# Side-chain replacements in a minibinder against a MerR regulator

The target was a DNA-binding transcriptional MerR regulator from Gemmatimonadota: MKRPQREFYSIGEVCELFDVKPHVLRYWETQFPALSPPKNRSGNRVYRARDLELIALIRHLVHDERYTLEGARKRIDELRQEGAASQEAARALERSFVRSLRAELEEILTLLE

The starting binder had 74 residues: MTKKELAIELAGIIIDFGIKLYKNIMENVKLYLLAGKITKTELETKKKALNEDDIEDYVAYRKQVKKYKKLIKQ

The two are predicted to dock like this:
Amino acid sequence: MKRPQREFYSIGEVCELFDVKPHVLRYWETQFPALSPPKNRSGNRVYRARDLELIALIRHLVHDERYTLEGARKRIDELRQEGAASQEAARALERSFVRSLRAELEEILTLLE
Amino acid sequence: MTKKELAIELAGIIIDFGIKLYKNIMENVKLYLLAGKITKTELETKKKALNEDDIEDYVAYRKQVKKYKKLIKQ
């Protein structure tokens, strides 16, 4: 059964979701051609689900796998040629979601003490 | 509401997201088992839909977490 889906996310929402500062995300847009969010009528960037997947993958490669931005770009290009980029982006999202779950549950335990 | 009551509600929100995430992971496993029995286009369409559902669930969950943390700190 298909659920209602949001089409667009704001830069503020994206940065909050991935713990990335806006200037870092804007810089990633200059370094990763595939990350090219359109702008709305007010001139503000809007992000779709595919953009969030890519951001999660970039974040994973840079922060967890310790790639440089250039290394991450090359790695993403390799994954695209292998037809694996979408799958690896989905895996990166799942890792982020599980990490968030664990962190929030641990924080609740401190609140209840 | 007390801080303990807010924390319990927040725990429920976190658990609810965890259940949704688990269900979507299990659906991905089912798609893996179907990979040779449906077309590549059908498989990719189903995978895309699951990823989009996960993102929407995560966004909603993060908004609720932020809301409740703010209330608890008041």
């Amino acid at each position: 059964m298909k659920r209602p889906q949001r089409e667009f996310y704001s830069i503020g929402e994206v940065c909050e979701l991935f713990d990335v500062k806006p200037h870092v995300l804007r810089y990633w847009e200059t370094q990763f051609p595939a990350l090219s969010p359109p702008k709305n009528r007010s001139g503000n960037r809007v992000y779709r689900a595919r953009d969030l997947e890519l951001i999660a993958l970039i974040r994973h490669l840079v922060h967890d796998e310790r790639y440089t931005l250039e290394g991450a770009r090359k790695r993403i290009d390799e994954l695209r040629q292998e037809g694996a980029a979408s799958q690896e982006a989905a895996r990166a999202l799942e890792r982020s979601f599980v990490r968030s779950l664990r962190a929030e549950l641990e924080e609740i335990l401190t609140l209840l003490e | 509401m007390t801080k303990k009551e807010l924390a319990i509600e927040l725990a429920g929100i976190i658990i609810d997201f965890g259940i949704k995430l688990y269900k979507n992971i299990m659906e991905n496993v089912k798609l893996y088992l179907l990979a040779g029995k449906i077309t590549k286009t059908e498989l990719e369409t189903k995978k895309k839909a699951l990823n989009e559902d996960d993102i929407e669930d995560y966004v909603a969950y993060r908004k609720q977490v932020k809301k409740y943390k703010k209330l608890i700190k008041q």

The binder's two helices lay against a hydrophobic helical stripe formed by the target's Phe97, Leu101, Leu105, Ile108 and Leu112. Nearby, target Tyr9, Ala49, Leu52 and Leu93 formed a pocket, and charged residues lined the margins. All structures and binding changes were computed, not measured at the bench. Below, residues belong to the binder unless assigned to the target.

## Arginine in place of Val29

In the variant with arginine in place of Val29, predicted recognition of the target was better. Valine had made no steady contact, whereas the longer, positive arginine formed a salt bridge with target Glu94. The replacement was kept.

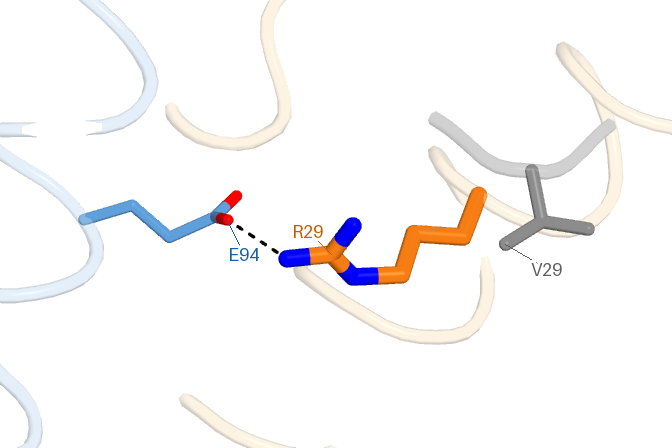
Arginine (orange) in place of Val29 (gray), with target Glu94 (blue). In every panel, a dashed line is a polar contact in that particular model; the text counts only contacts that most of the models share.

## Threonine in place of Glu52

With threonine in place of Glu52, the binder's modelled hold loosened. Threonine still touched target Gln5 but no longer reached target Ala49, and Lys48 lost its salt bridge to target Glu53. Either loss may have mattered, and glutamate stayed.

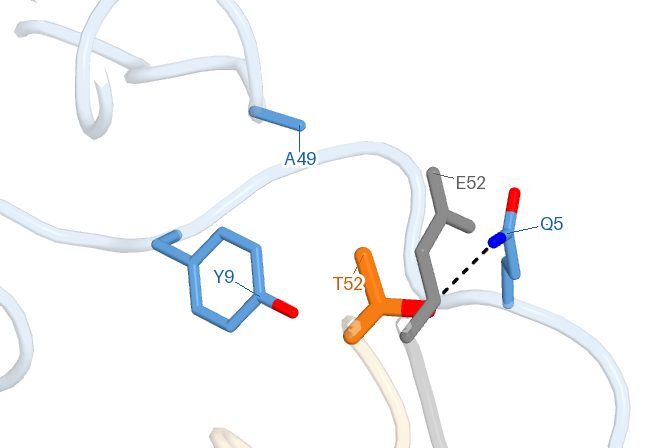
Threonine in place of Glu52, with target Gln5, Tyr9 and Ala49.

## Arginine in place of Asn51

Relative to the running best, the design with arginine in place of Asn51 was predicted to bind better. Asparagine had lacked a steady partner, while arginine lay against target Glu53 and paired with its charge. This apparently outweighed the loss of salt bridges from Arg29 and Lys48, and Arg51 was carried forward.

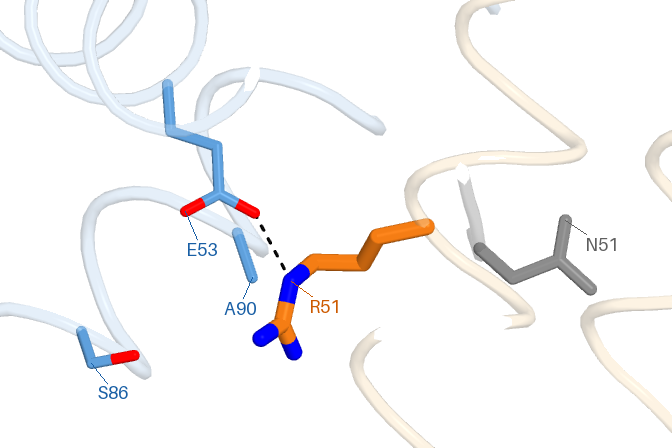
Arginine in place of Asn51, with target Glu53, Ser86 and Ala90.

## Leucine in place of Lys4, tryptophan in place of Asp57

In the variant with leucine in place of Lys4 and tryptophan in place of Asp57, computed recognition was poorer. Leucine only grazed target Leu112, where lysine had rested, and tryptophan exchanged a salt bridge with target Arg3 for simple packing. The round did not separate these effects, and neither replacement was kept.

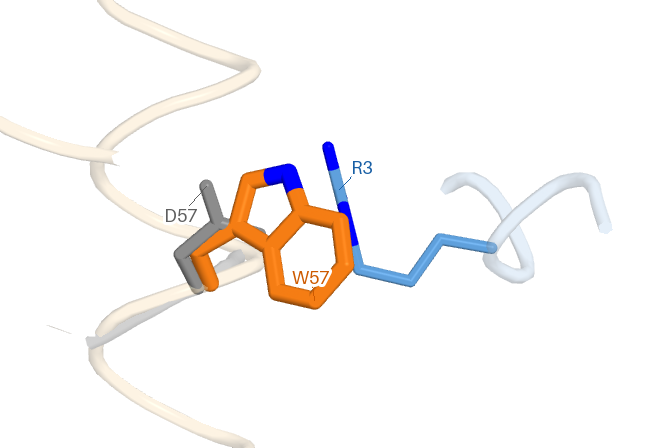
Tryptophan in place of Asp57, with target Arg3.

## Phenylalanine in place of Ile14

With phenylalanine in place of Ile14, the predicted hold loosened. Both side chains met target Leu101, Glu104, Leu105 and Ile108, but Phe17 lost contact with target Phe97. The ring may have been too bulky between the helices, and it was set aside.

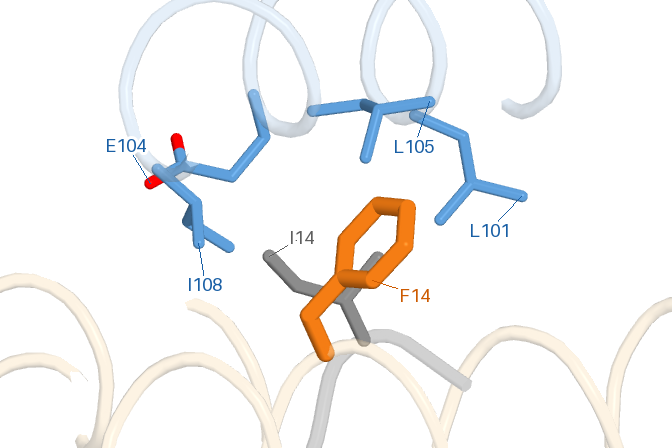
Phenylalanine in place of Ile14, with target Leu101, Glu104, Leu105 and Ile108.

## Tyrosine in place of Leu21

Relative to the running best, tyrosine in place of Leu21 gave far worse predicted binding. Like leucine, it lay on target Phe97, but Glu56 and Tyr58 lost hydrogen bonds to the target, suggesting that the large polar ring shifted the binder. Leucine stayed.

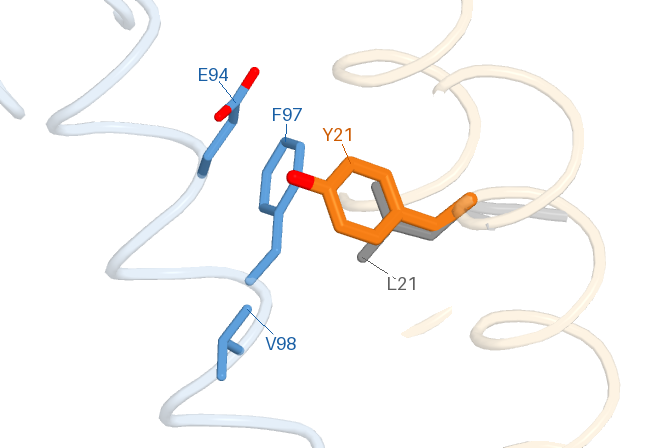
Tyrosine in place of Leu21, with target Glu94, Phe97 and Val98.

## Phenylalanine in place of Tyr58

In the variant with phenylalanine in place of Tyr58, modelled recognition was intact. The ring still met target Leu17, Phe97 and Ser100, so the lost hydrogen bond to the target's Leu17 backbone seemed dispensable. The running best retained tyrosine.

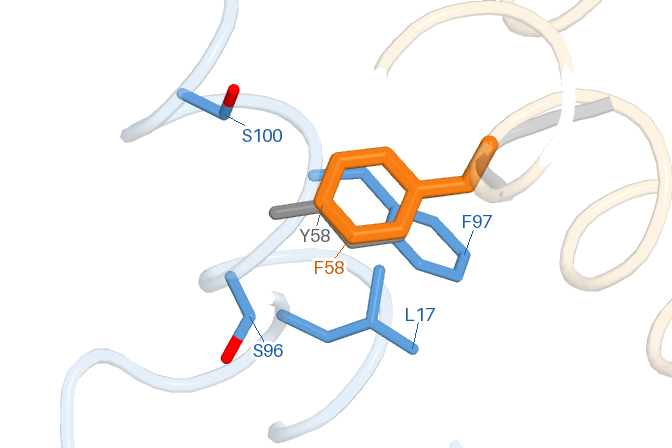
Phenylalanine in place of Tyr58, with target Leu17, Phe97 and Ser100.

## Lysine in place of Val59

With lysine in place of Val59, the computed hold was essentially unchanged. Lysine kept contact with target Leu17 and traded packing on target Tyr9 for a salt bridge with target Glu13, perhaps an even exchange. Valine remained.

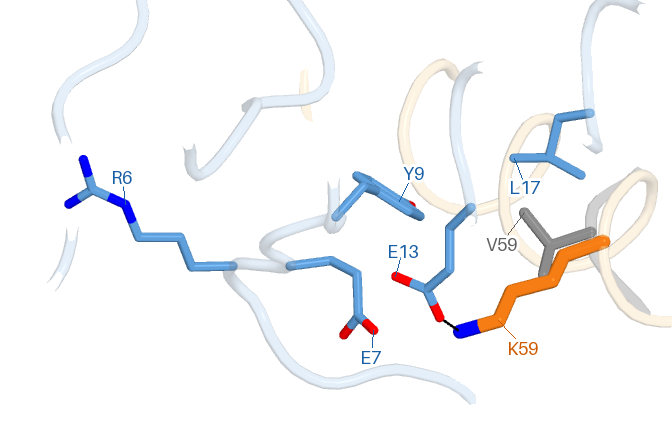
Lysine in place of Val59, with target Tyr9, Glu13 and Leu17.

## Threonine in place of Ile14

Relative to the running best, threonine in place of Ile14 gave better predicted binding and was kept. Of isoleucine's four target partners, threonine retained only Glu104 and Leu105. However, Ala7 and Ala11 now reached target Leu111 and Ile108, respectively, suggesting that a smaller side chain let the first helix settle closer.

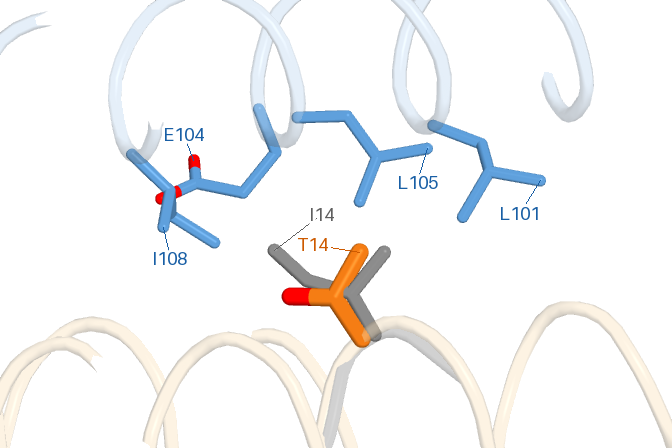
Threonine in place of Ile14, with target Leu101, Glu104, Leu105 and Ile108.

## Tyrosine in place of Ile55

In the variant with tyrosine in place of Ile55, predicted recognition was far poorer. Tyrosine occupied the same target pocket but lost isoleucine's contact with target Phe97, while Arg51 and Asp54 also lost packing. The ring probably fitted this space poorly, and isoleucine stayed.

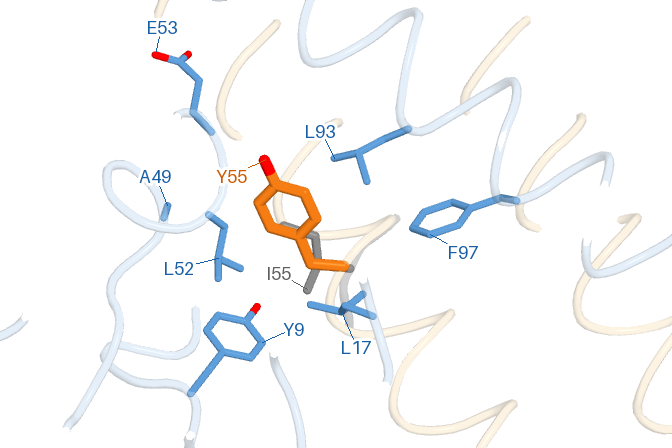
Tyrosine in place of Ile55, with target Tyr9, Ala49, Leu52, Leu93 and Phe97.

## Glutamine in place of Glu52, valine in place of Tyr61

With glutamine in place of Glu52 and valine in place of Tyr61, the modelled hold loosened. Glutamine preserved the contact with target Gln5, while valine lost tyrosine's glancing contacts with target Ser100, Leu101 and Glu104. Either the missing charge or the missing ring could have been responsible, and both replacements were dropped.

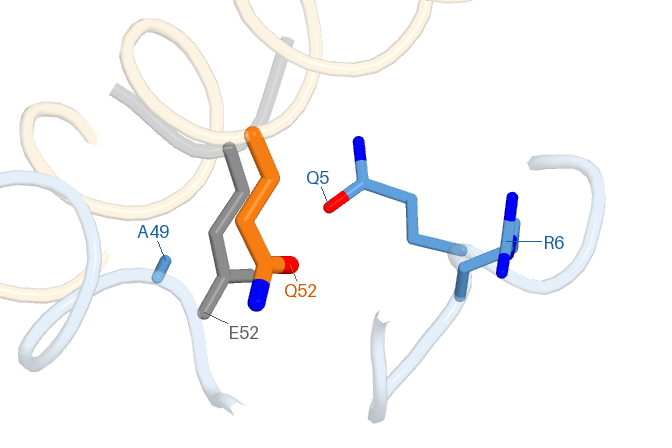
Glutamine in place of Glu52, with target Gln5, Arg6 and Ala49.

## Aspartate in place of Tyr32, isoleucine in place of Asp54

Relative to the running best, the design with aspartate in place of Tyr32 and isoleucine in place of Asp54 was expected to bind better. Where tyrosine had no steady partner, aspartate hydrogen-bonded to target Gln87 and formed a salt bridge with target Arg91. Isoleucine gave target Phe97 a nonpolar neighbour instead of a charged one, and Arg29 regained its bridge to target Glu94. Both replacements were kept, although their separate contributions were unknown.

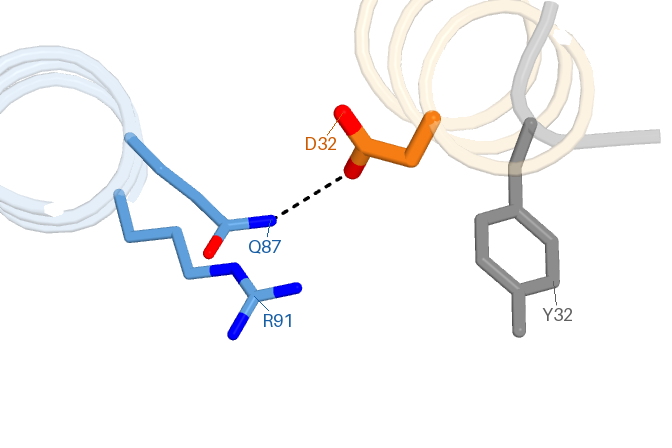
Aspartate in place of Tyr32, with target Gln87 and Arg91.

## Threonine in place of Ile8, phenylalanine in place of Ile55

In the variant with threonine in place of Ile8 and phenylalanine in place of Ile55, computed recognition was poorer. Threonine gave up packing on target Leu112, while phenylalanine kept the pocket contacts and added target Phe97. Lost packing or a crowded pocket could explain this round, and neither replacement was retained.

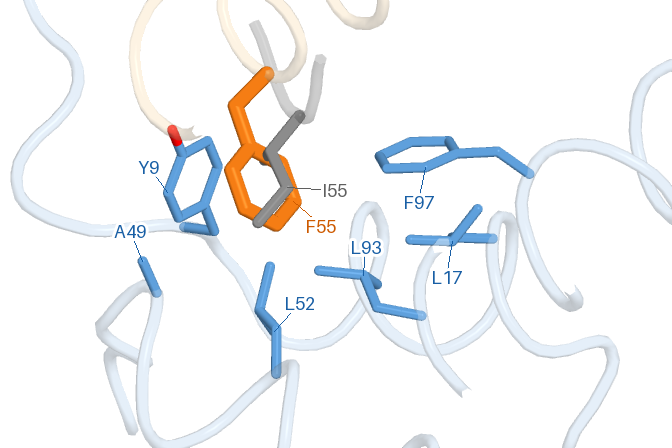
Phenylalanine in place of Ile55, with target Tyr9, Ala49, Leu52, Leu93 and Phe97.

## Valine in place of Ala7

With valine in place of Ala7, the predicted hold was about the same. Both residues touched target Leu111 and Leu112, so the extra bulk found no new partner. Alanine stayed.

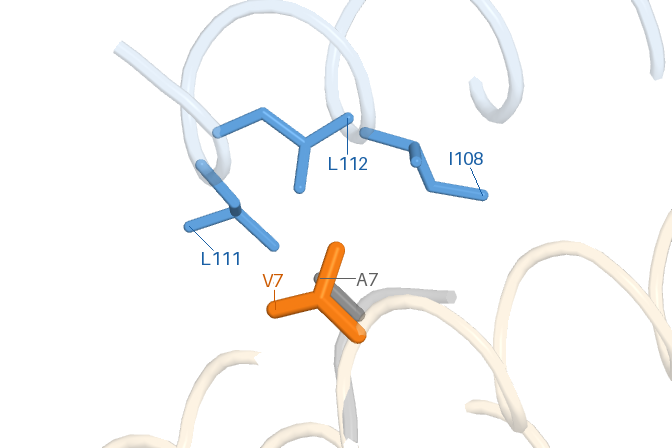
Valine in place of Ala7, with target Ile108, Leu111 and Leu112.

## Asparagine in place of Ile25

Relative to the running best, asparagine in place of Ile25 gave worse modelled binding and was dropped. Both side chains rested against target Glu94, but that glutamate's salt bridge with Arg29 disappeared. Isoleucine may have helped to position the charged pair.

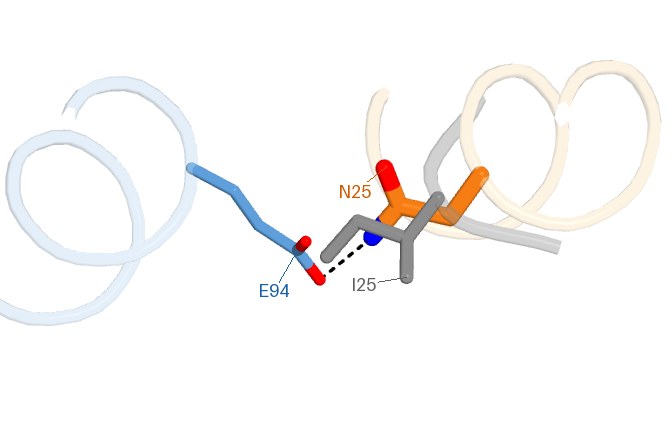
Asparagine in place of Ile25, with target Glu94.

## Lysine in place of Thr14

In the variant with lysine in place of Thr14, predicted recognition was far poorer. Threonine had nestled against target Leu101 and Leu105, whereas lysine met only target Ile108. A long, charged side chain was probably hard to accommodate on this hydrophobic stripe, and threonine remained.

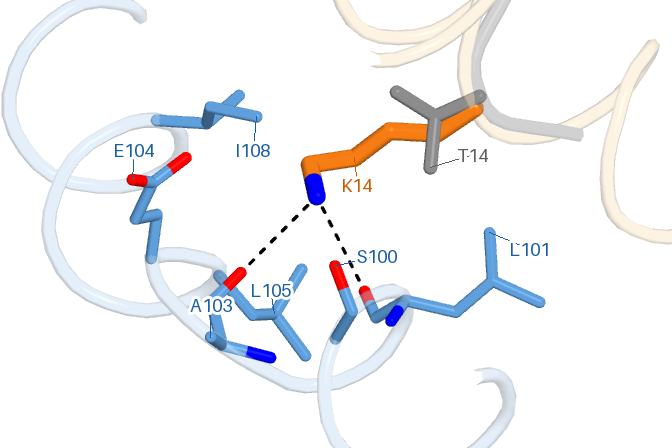
Lysine in place of Thr14, with target Leu101, Leu105 and Ile108.

## Valine in place of Leu21

With valine in place of Leu21, the computed hold loosened. Valine kept target Phe97 but exchanged target Val98 for target Leu101, suggesting that leucine's reach and shape mattered as well as its hydrophobicity. Leucine was retained.

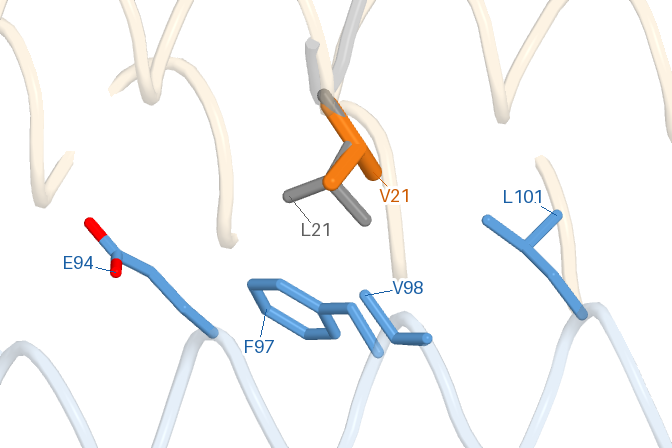
Valine in place of Leu21, with target Phe97, Val98 and Leu101.

## Glutamine in place of Leu21, asparagine in place of Arg51

Relative to the running best, glutamine in place of Leu21 with asparagine in place of Arg51 gave far worse predicted binding. Glutamine lost target Val98 and only brushed target Phe97, while asparagine reduced the salt bridge with target Glu53 to a hydrogen bond. Both plausibly contributed, and neither was kept.

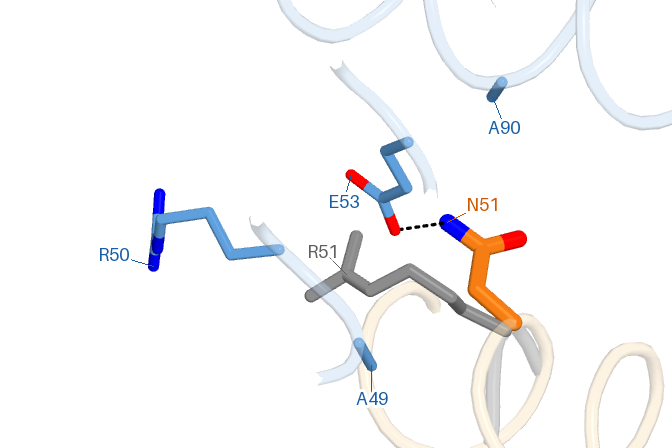
Asparagine in place of Arg51, with target Ala49 and Glu53.

## Isoleucine in place of Ala7

In the variant with isoleucine in place of Ala7, modelled recognition was intact. Isoleucine met target Leu111 and Leu112 as alanine had, and packing lost by Lys4, Thr14 and Ile72 may have offset its larger surface. Alanine again stayed.

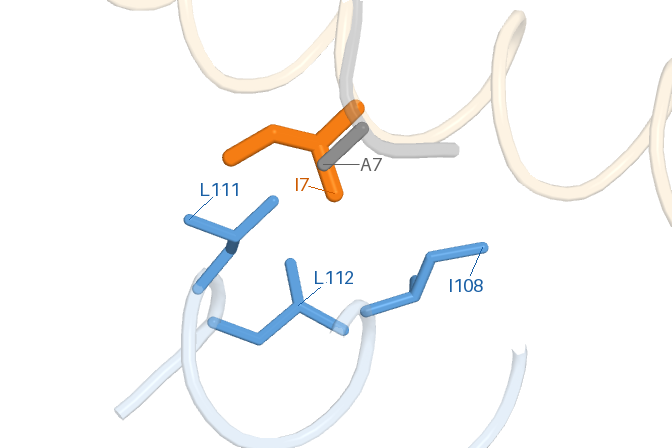
Isoleucine in place of Ala7, with target Ile108, Leu111 and Leu112.

## The combined replacements

The best design overall carried Thr14, Arg29, Asp32, Arg51 and Ile54. It was predicted to bind far better than the start, with a confidently modelled interface.

Its sequence was: MTKKELAIELAGITIDFGIKLYKNIMENRKLDLLAGKITKTELETKKKALREDIIEDYVAYRKQVKKYKKLIKQ

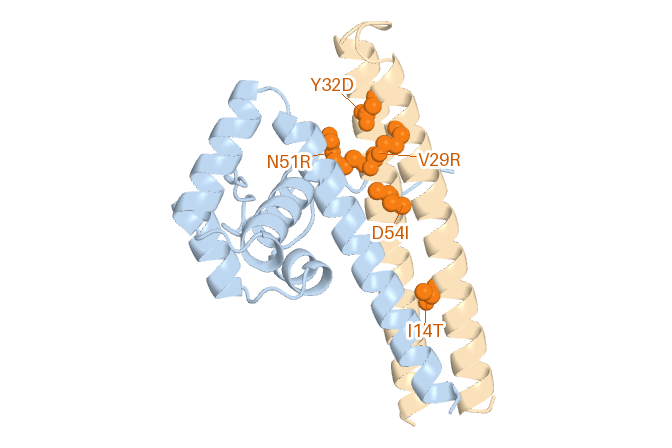
The final complex, with the target pale blue, the binder pale orange and side chains that differ from the start as orange spheres.

The predictions favored a closely fitted, largely nonpolar core. It comprised leucine at binder position 21 against target Phe97 and Val98, isoleucine at 55 in the pocket, and a small, uncharged threonine at 14 against target Leu101 and Leu105. Tyrosine and phenylalanine served about equally at 58, and position 7 tolerated larger aliphatic residues.

At the margins, they favored complementary charges, with arginines at 29 and 51 facing target Glu94 and Glu53, and they preferred keeping Ile25 and Glu52. Aspartate at 32, facing target Arg91, was favored jointly with isoleucine at 54. The choices to avoid, by these predictions, were aromatic rings at 14, 21 or 55, lysine at 14, a shorter or polar residue at 21, and asparagine at 25.